# Mutating an antibody Fv against a Chloroflexota YlxR domain-containing protein

The site on this YlxR domain-containing protein from Chloroflexota posed a mixed chemical problem: its helical surface placed acidic side chains, which need polar partners when buried, beside hydrophobic ones. All structures and outcomes described here were computed predictions, not measurements.

Target: MAKNKHIPLRTCVSCGKKTAKRELLRIVATPSVGIVVDSSGRVNGRGAYVCRDGDCGSDGLHRGRVEHVLRVKLEDDNWNELTDSIIQFVETSR

Starting Fv: VH: QVQLQESGPGLVKPSQTLSLTCSFSGFSLSTRGEIVGWIRQPSGKGLEWLAHINWRDHKYYNPSLKSRLTISKDTSKNQVSLKITSVTAADTAVYFCARWIFSKDNPGSWGQGTLVTVSS VL: DIQMTQSTSSLSASVGDRVTITCRASQSFTNNVNWYQQKPGKAVKLLIYWTSKLQSGVPSRFSGSGSGTDYTLTISSLQQEDFATYFCQQTFKPPYTFGQGTKLEIK

A model of the two together, with the target as the first chain:
């Protein structure tokens, strides 16, 4: 079969834009540790994607949408940890 | 440039509350993404993470010690405090504060540590 | 919580040896291990972050590798100043747990 000529696209869970998967930050639900930022793209589990710019990873990120896409229920502490991790990753990657 | 320094009581009696202060310079805990935490090392043992606090005042505690720990910050003074209640001899350790070590450009800075002994 | 296990508590070696210290995670992840050096009476020093990135000012004889559950710190040619205790730490998910340490001693 031909080499992969297309760029994988994913939809931002916050704003709904489709863009290249590598341009987005992946968050993933794992059975053992819950929901984490997946900087490598290799963590096993259902993933959701968020833009690295604007407020998509912060004020524009909505718990209900994340819960829906990942098929999970989040407690307040899990949500705080996730949003802290997203912000920390974005700020330290700049 | 980045410096952290712990201060503590040196000696604490059993059942009392241990209070520690981390004073730091070279960064501010009001800056988005910044985190300061506490790690301890009992004599002859490994490192144990205790707690950390971030720029949003979100607080994370080691679950095994959570009921006894309180972390807080004073951003204007560049200080972070840790309290451990109801101390026993098992709380004898060197206590370190550290800037969060997961930063890409400045992944970690530790204080030199302060020894706290719990003894009658 | 993710447990980090350093199965070897003490390791003897000579100056010039190649030394490998291992750390095993109770759960799989990637790129989220730090390595630290501790000497008596000295501040703890970060050597390696994100599994394989060398911290500024750390000699190039130190290197890190691994994935999944198995991670290593390697010292390619041991120097006198490298005799110390070495700790791994997972940085994937709080609480950010440490291994028990491996003491590297003069043979």
């Amino acid at each position: 079969m031909a080499k992969n000529k297309h760029i994988p696209l994913r939809t931002c869970v916050s704003c709904g834009k489709k863009t290249a998967k590598r341009e987005l930050l992946r968050i993933v639900a794992t059975p053992s540790v819950g929901i984490v930022v997946d900087s490598s793209g290799r963590v096993n589990g259902r993933g959701a994607y968020v833009c690295r710019d604007g407020d998509c990873g912060s004020d524009g990120l909505h718990r209900g949408r994340v819960e829906h896409v990942l098929r999970v229920k989040l407690e307040d502490d899990n949500w705080n940890e996730l949003t802290d991790s997203i912000i920390q990753f974005v700020e330290t990657s700049r | 440039q980045v410096q952290l320094q712990e201060s503590g009581p040196g000696l604490v009696k059993p059942s009392q509350t241990l209070s520690l202060t981390c004073s730091f310079s070279g960064f501010s805990l009001s800056t988005r993404g910044e985190i300061v935490g506490w790690i301890r090392q009992p004599s002859g043992k490994g490192l144990e993470w205790l707690a950390h606090i971030n720029w949003r005042d979100h607080k994370y505690y080691n679950p095994s010690l959570k009921s006894r720990l309180t972390i807080s910050k004073d951003t204007s003074k560049n200080q972070v405090s840790l309290k451990i209640t109801s101390v026993t001899a098992a709380d004898t350790a060197v206590y370190f504060c550290a800037r969060w070590i997961f930063s890409k450009d400045n992944p970690g800075s530790w204080g030199q540590g302060t020894l706290v002994t719990v003894s009658s | 919580d993710i447990q980090m296990t350093q199965s070897t508590s003490s390791l003897s070696a000579s100056v010039g040896d190649r030394v490998t210290i291992t750390c095993r995670a109770s759960q799989s992840f990637t790129n989220n291990v730090n390595w630290y050096q501790q000497k008596p009476g000295k501040a703890v020093k970060l050597l390696i972050y994100w599994t394989s990135k060398l911290q500024s000012g750390v000699p190039s004889r130190f290197s890190g590798s691994g994935s999944g559950t198995d991670y290593t710190l390697t010292i390619s040619s041991l120097q006198q100043e490298d005799f110390a205790t070495y700790f791994c730490q997972q940085t994937f998910k709080p609480p950010y747990t440490f291994g028990q340490g491996t003491k590297l001693e003069i043979k």

H: and L: mark the binder's heavy and light chains, each numbered sequentially; target residues have no prefix. Initially, CDR-H2 surrounded D84, CDR-H1 reached I87, Q88 and E91, and CDR-L3 met V33, V36 and E81. Each step was made from, and compared with, the best design so far, called the parent.

## Step 1: H:K104P/L:T30I

H:K104 in CDR-H3 had no stable contact, while L:T30 in CDR-L1 hydrogen-bonded to S40. When introduced together, the mutations impaired predicted binding and were dropped. No reliable binding geometry emerged. Either a proline-constrained loop or the lost hydroxyl could have been responsible.

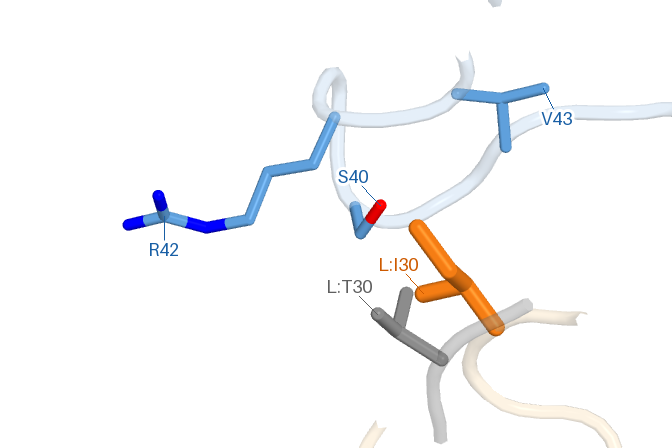
L:T30I with S40, R42 and V43, showing the old side chain in gray, the new in orange and target residues in blue. Dashes in these pictures mark polar contacts in a single prediction; a bond that most other predictions lack is treated as absent in the text.

## Step 2: L:F92T

L:F92 in CDR-L3 rested against V33 and V36. Modeling suggested that threonine greatly loosened binding, so phenylalanine stayed. The variant could not be placed with confidence; a small polar residue probably could not cover these hydrophobic valines.

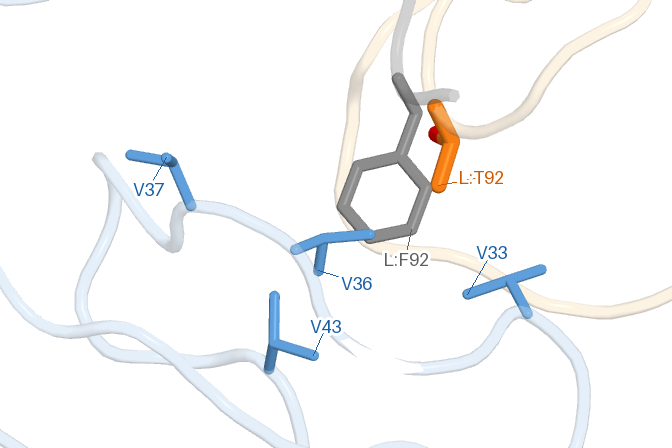
L:F92T overlaid on the parent's pose, with V33, V36, V37 and V43.

## Step 3: H:F102V

H:F102 in CDR-H3 lacked a consistent target partner. With valine introduced, predicted affinity rose, and the variant became the parent. H:V102 only grazed T92, too little to explain the gain, although a smaller side chain may have been easier to accommodate.

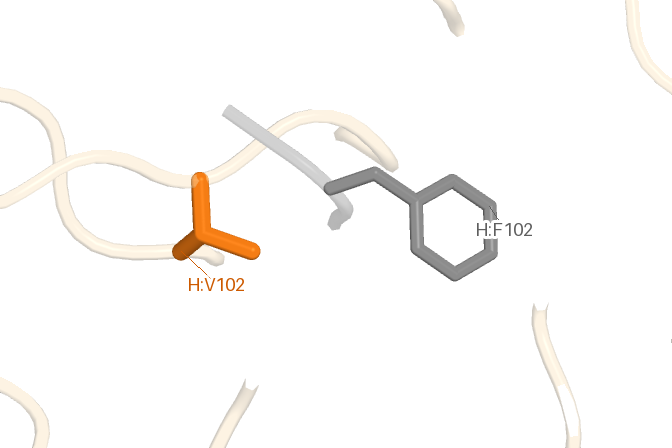
H:F102V, with the earlier binder overlaid on the new pose.

## Step 4: H:P107R

H:P107, also in CDR-H3, made no lasting contact. For H:P107R, computed binding improved, and the mutation was kept. Arginine found no steady partner either, but the binder shifted. H:H58 and H:Y60 gained hydrogen bonds to N80 and H:V102 met Q88, while H:R32 lost its S58 hydrogen bond and its packing against I87 and E91. The benefit was presumably indirect, perhaps from releasing proline's backbone constraint.

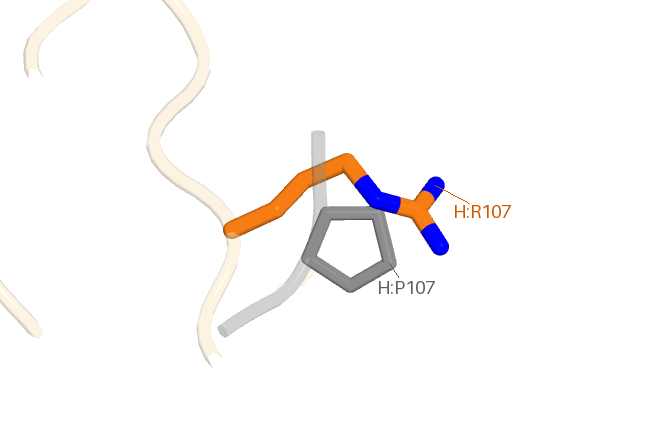
H:P107R, with the earlier binder overlaid on the new pose.

## Step 5: H:R32Y/L:N32P

H:R32 in CDR-H1 formed a salt bridge with E91, and L:N32 in CDR-L1 brushed Q88. With both mutations, the binder was predicted to hold the target more firmly, and both were carried forward. H:Y32 lay against I87 and E91, hydrogen-bonding to the latter, and L:P32 met F89. Elsewhere, H:V102 reached I87, L:F92 reached F89, and L:T91 gained a hydrogen bond to Q88. Better hydrophobic coverage probably helped, but neither mutation could be credited alone.

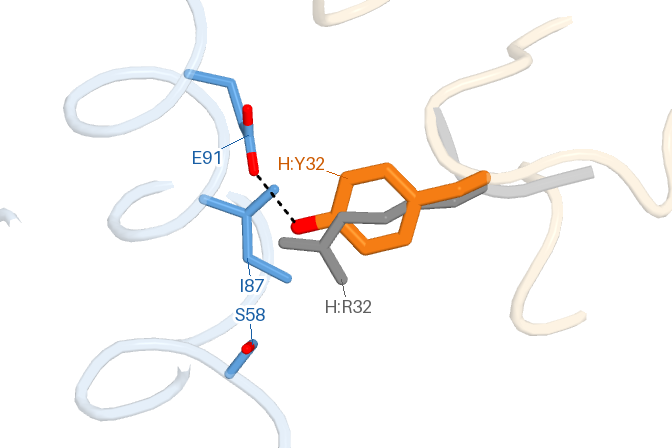
H:R32Y with S58, I87 and E91.

## Step 6: H:I101G

H:I101 in CDR-H3 had no regular contact with the target. When introduced here, glycine impaired modeled binding and was rejected. It too lacked a partner, but H:V102 traded its I87 packing for hydrogen bonds to T92, L:W50 lost Q88, and L:K53 switched from T92 to S93. Isoleucine may have supported the loop's shape.

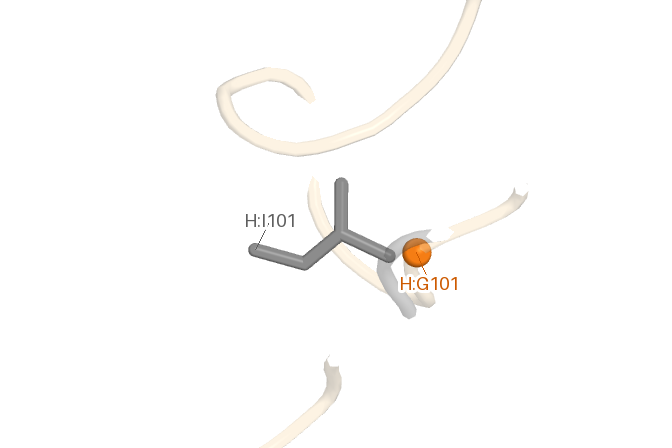
H:I101G, with no target residue near enough to draw.

## Step 7: H:Y60H

H:Y60 in CDR-H2 packed against E81 and hydrogen-bonded to D84 and the N80 backbone. The modeled complex suggested that histidine left binding about the same, and the parent stood. H:H60 kept the E81 and D84 contacts but not the N80 bond. H:R56 lost its links to T83 and D84, while H:K66 gained a salt bridge to D77. Another polar ring apparently sufficed.

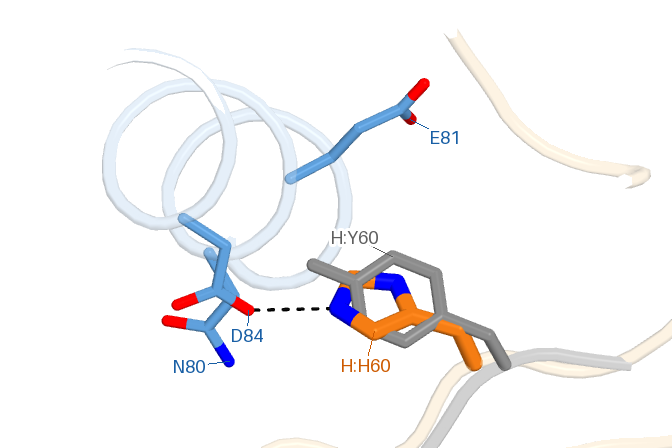
H:Y60H with N80, E81 and D84.

## Step 8: H:Y32F

H:Y32 contacted I87 and E91, with a hydrogen bond to E91. With phenylalanine introduced, predicted affinity held roughly steady, and tyrosine was retained. H:F32 preserved the packing without that bond, implying that the ring mattered more than the hydroxyl.

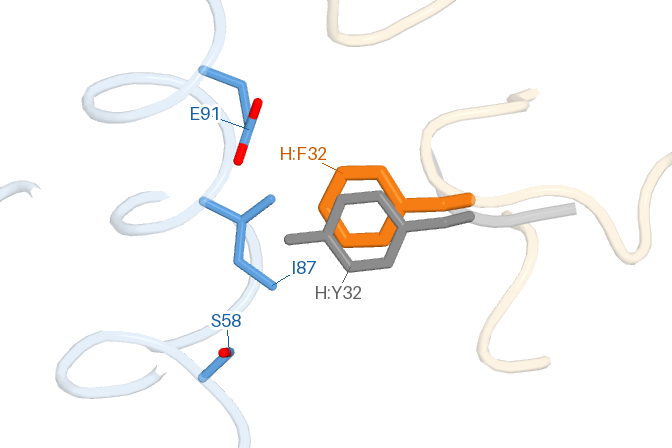
H:Y32F with S58, I87 and E91.

## Step 9: H:Y60V

H:Y60 still engaged N80, E81 and D84. For H:Y60V, computed binding deteriorated sharply, and the mutation was discarded. No dependable pose was found. Unlike tyrosine and histidine, valine is short and has no side-chain donor for D84, which may explain the difference.

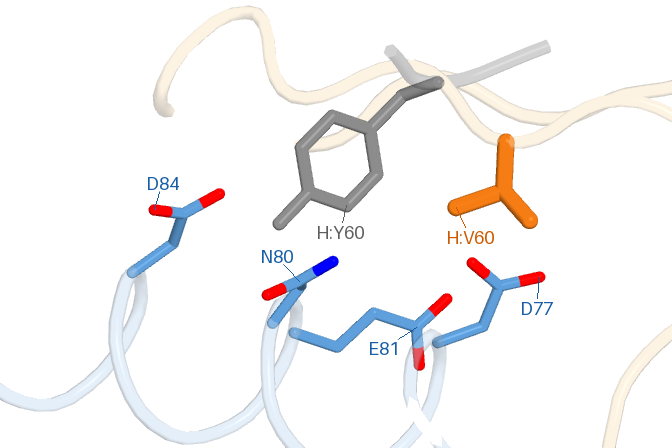
H:Y60V with D77, N80, E81 and D84.

## Step 10: H:N54T/L:F92V

H:N54 in CDR-H2 hydrogen-bonded to D84, and L:F92 lay against V36 and F89. With both mutations, the binder was predicted to hold the target far less firmly, and neither was kept. The pose shifted: H:T54 met V33, L:V92 skimmed P31, and contacts with I87, Q88 and S93 were lost. Removing the ring was a plausible cause given step 2, although H:N54T may have contributed.

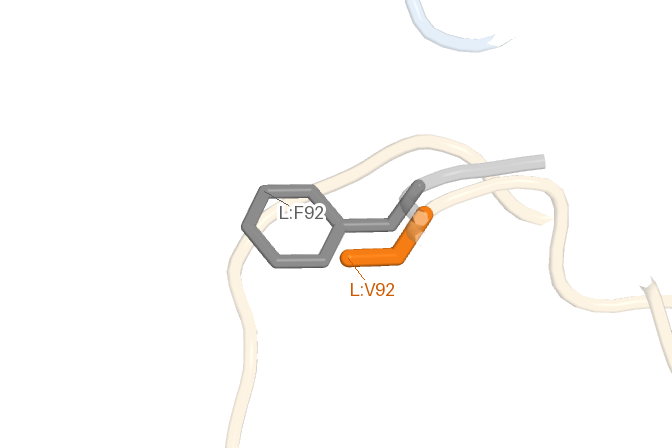
L:F92V, with the earlier binder overlaid on the new pose.

## Step 11: H:R107K

H:R107 had no stable target partner. When introduced into this binder, lysine had essentially no effect on predicted binding, and arginine stayed. Lysine likewise made no lasting contact, consistent with step 4 having benefited from proline's removal or from added positive charge.

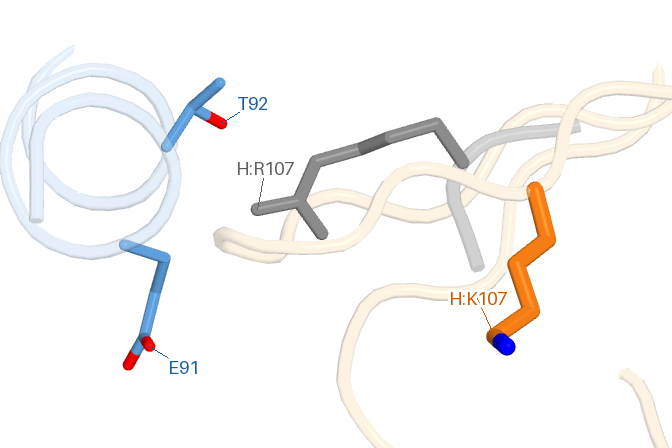
H:R107K with E91 and T92.

## Step 12: H:R56T/L:W50H

H:R56 in CDR-H2 paired with D84, hydrogen-bonded to T83 and touched I87; L:W50 in CDR-L2 covered Q88, F89, T92 and S93. Modeling suggested that the two mutations greatly loosened binding, so the parent remained. The variant had no trustworthy pose. Losing a salt bridge, a broad aromatic surface or both could account for this.

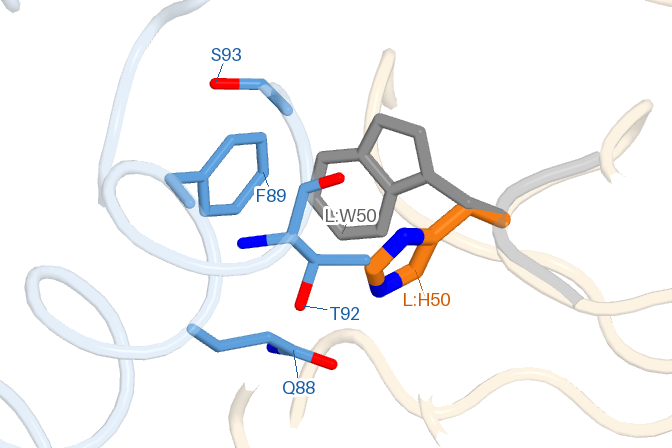
L:W50H overlaid on the parent's pose, with Q88, F89, T92 and S93.

## Step 13: H:V102F/L:P32N

H:V102 sat against I87, Q88 and E91, and L:P32 against F89. With both starting residues restored, predicted affinity fell, and the reversions were dropped. H:F102 touched the same three residues, but L:N32 had no steady partner. L:W50 and L:T91 lost their Q88 contacts, while L:T30 gained a hydrogen bond to S39. Weaker light-chain contact seemed a likely factor, though step 3 suggested a cost from phenylalanine too.

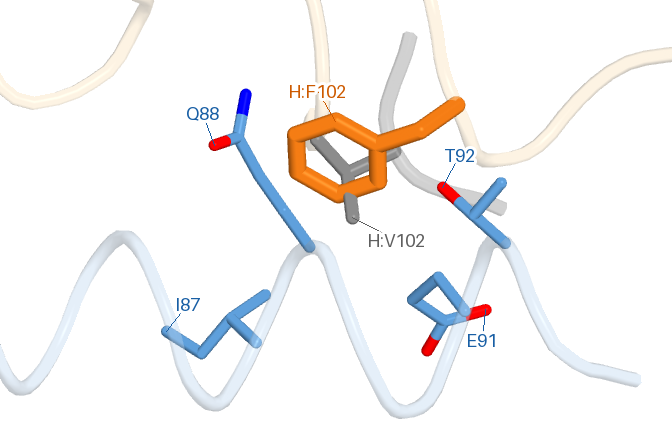
H:V102F with I87, Q88, E91 and T92.

## Step 14: H:V102A

The parent's H:V102 spanned I87, Q88 and E91. For H:V102A, computed binding deteriorated severely, and valine stayed. Alanine made only glancing contact with I87, E91 and T92, and L:T91 lost a hydrogen bond to Q88. A methyl group was probably too small to fill the space.

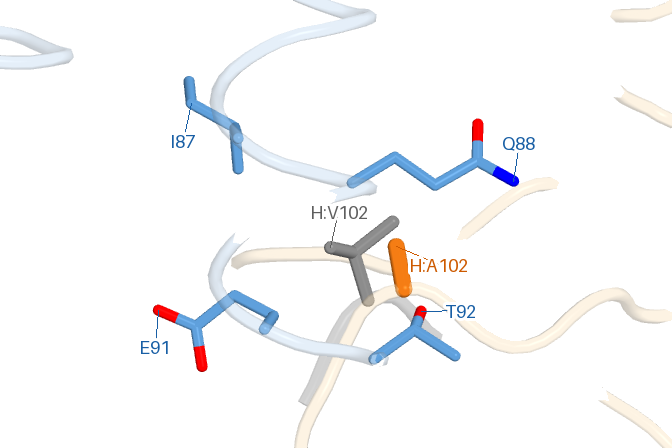
H:V102A with I87, Q88, E91 and T92.

## Step 15: H:K104R

H:K104 now lightly touched E91 and R94. With arginine, the binder was expected to hold the target about as firmly, and the parent was kept. H:R104 packed against R94 and formed a backbone-to-backbone hydrogen bond with E91. These apparently peripheral contacts added little.

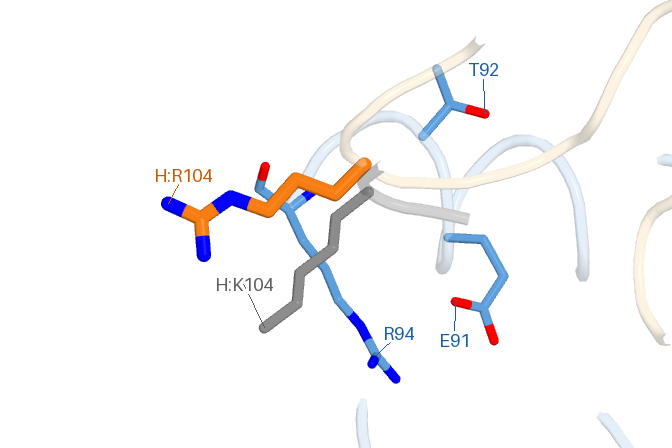
H:K104R with E91, T92 and R94.

## Step 16: H:S103D

H:S103 in CDR-H3 made slight contact with E91 and T92. When introduced here, aspartate strongly impaired predicted binding and was rejected. The complex could not be modeled reliably; repulsion between the new carboxylate and E91 was a plausible reason.

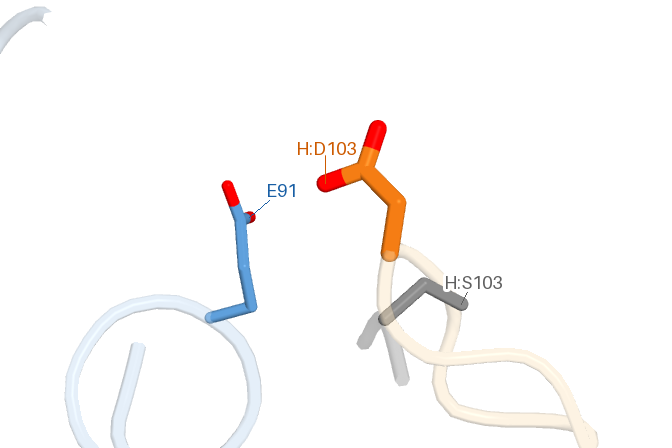
H:S103D overlaid on the parent's pose, with E91.

## The resulting design: H:R32Y/H:F102V/H:P107R/L:N32P

The best design was the one reached in step 5. It had a confidently modeled interface and was predicted to bind far better than the starting Fv.

Final Fv: VH: QVQLQESGPGLVKPSQTLSLTCSFSGFSLSTYGEIVGWIRQPSGKGLEWLAHINWRDHKYYNPSLKSRLTISKDTSKNQVSLKITSVTAADTAVYFCARWIVSKDNRGSWGQGTLVTVSS VL: DIQMTQSTSSLSASVGDRVTITCRASQSFTNPVNWYQQKPGKAVKLLIYWTSKLQSGVPSRFSGSGSGTDYTLTISSLQQEDFATYFCQQTFKPPYTFGQGTKLEIK

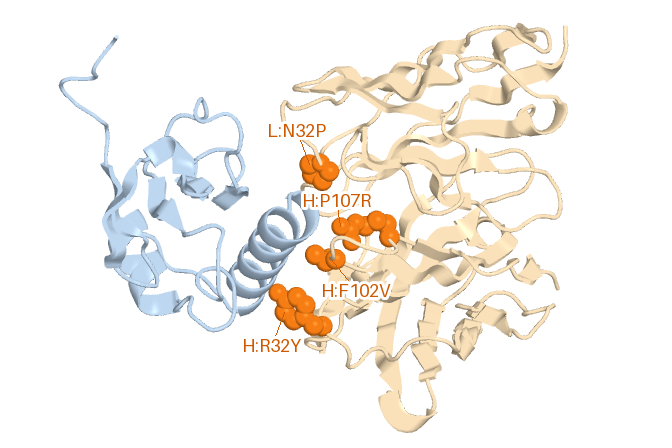
The final complex, with the target in pale blue, the binder in pale orange and side chains differing from the start as orange spheres.

The predictions favored hydrogen-bond donors around D84, supplied by H:N54, H:R56, H:H58 and a polar ring, tyrosine or histidine, at H:60. Around I87, alongside H:W55, they favored tyrosine or phenylalanine at H:32 and a medium-sized hydrophobic residue at H:102, where valine surpassed both phenylalanine and alanine. Around F89, they favored packing by L:P32, L:W50 and L:F92, although only L:F92 was tested alone. Lysine and arginine served equally at H:104 and H:107.

The predictions disfavored small replacements for the rings at H:60 and L:92, glycine at H:101, and aspartate at H:103 beside E91. Overall, they pointed to a binder that meets the target's acids with donors and positive charge and covers its hydrophobic residues with closely fitting side chains.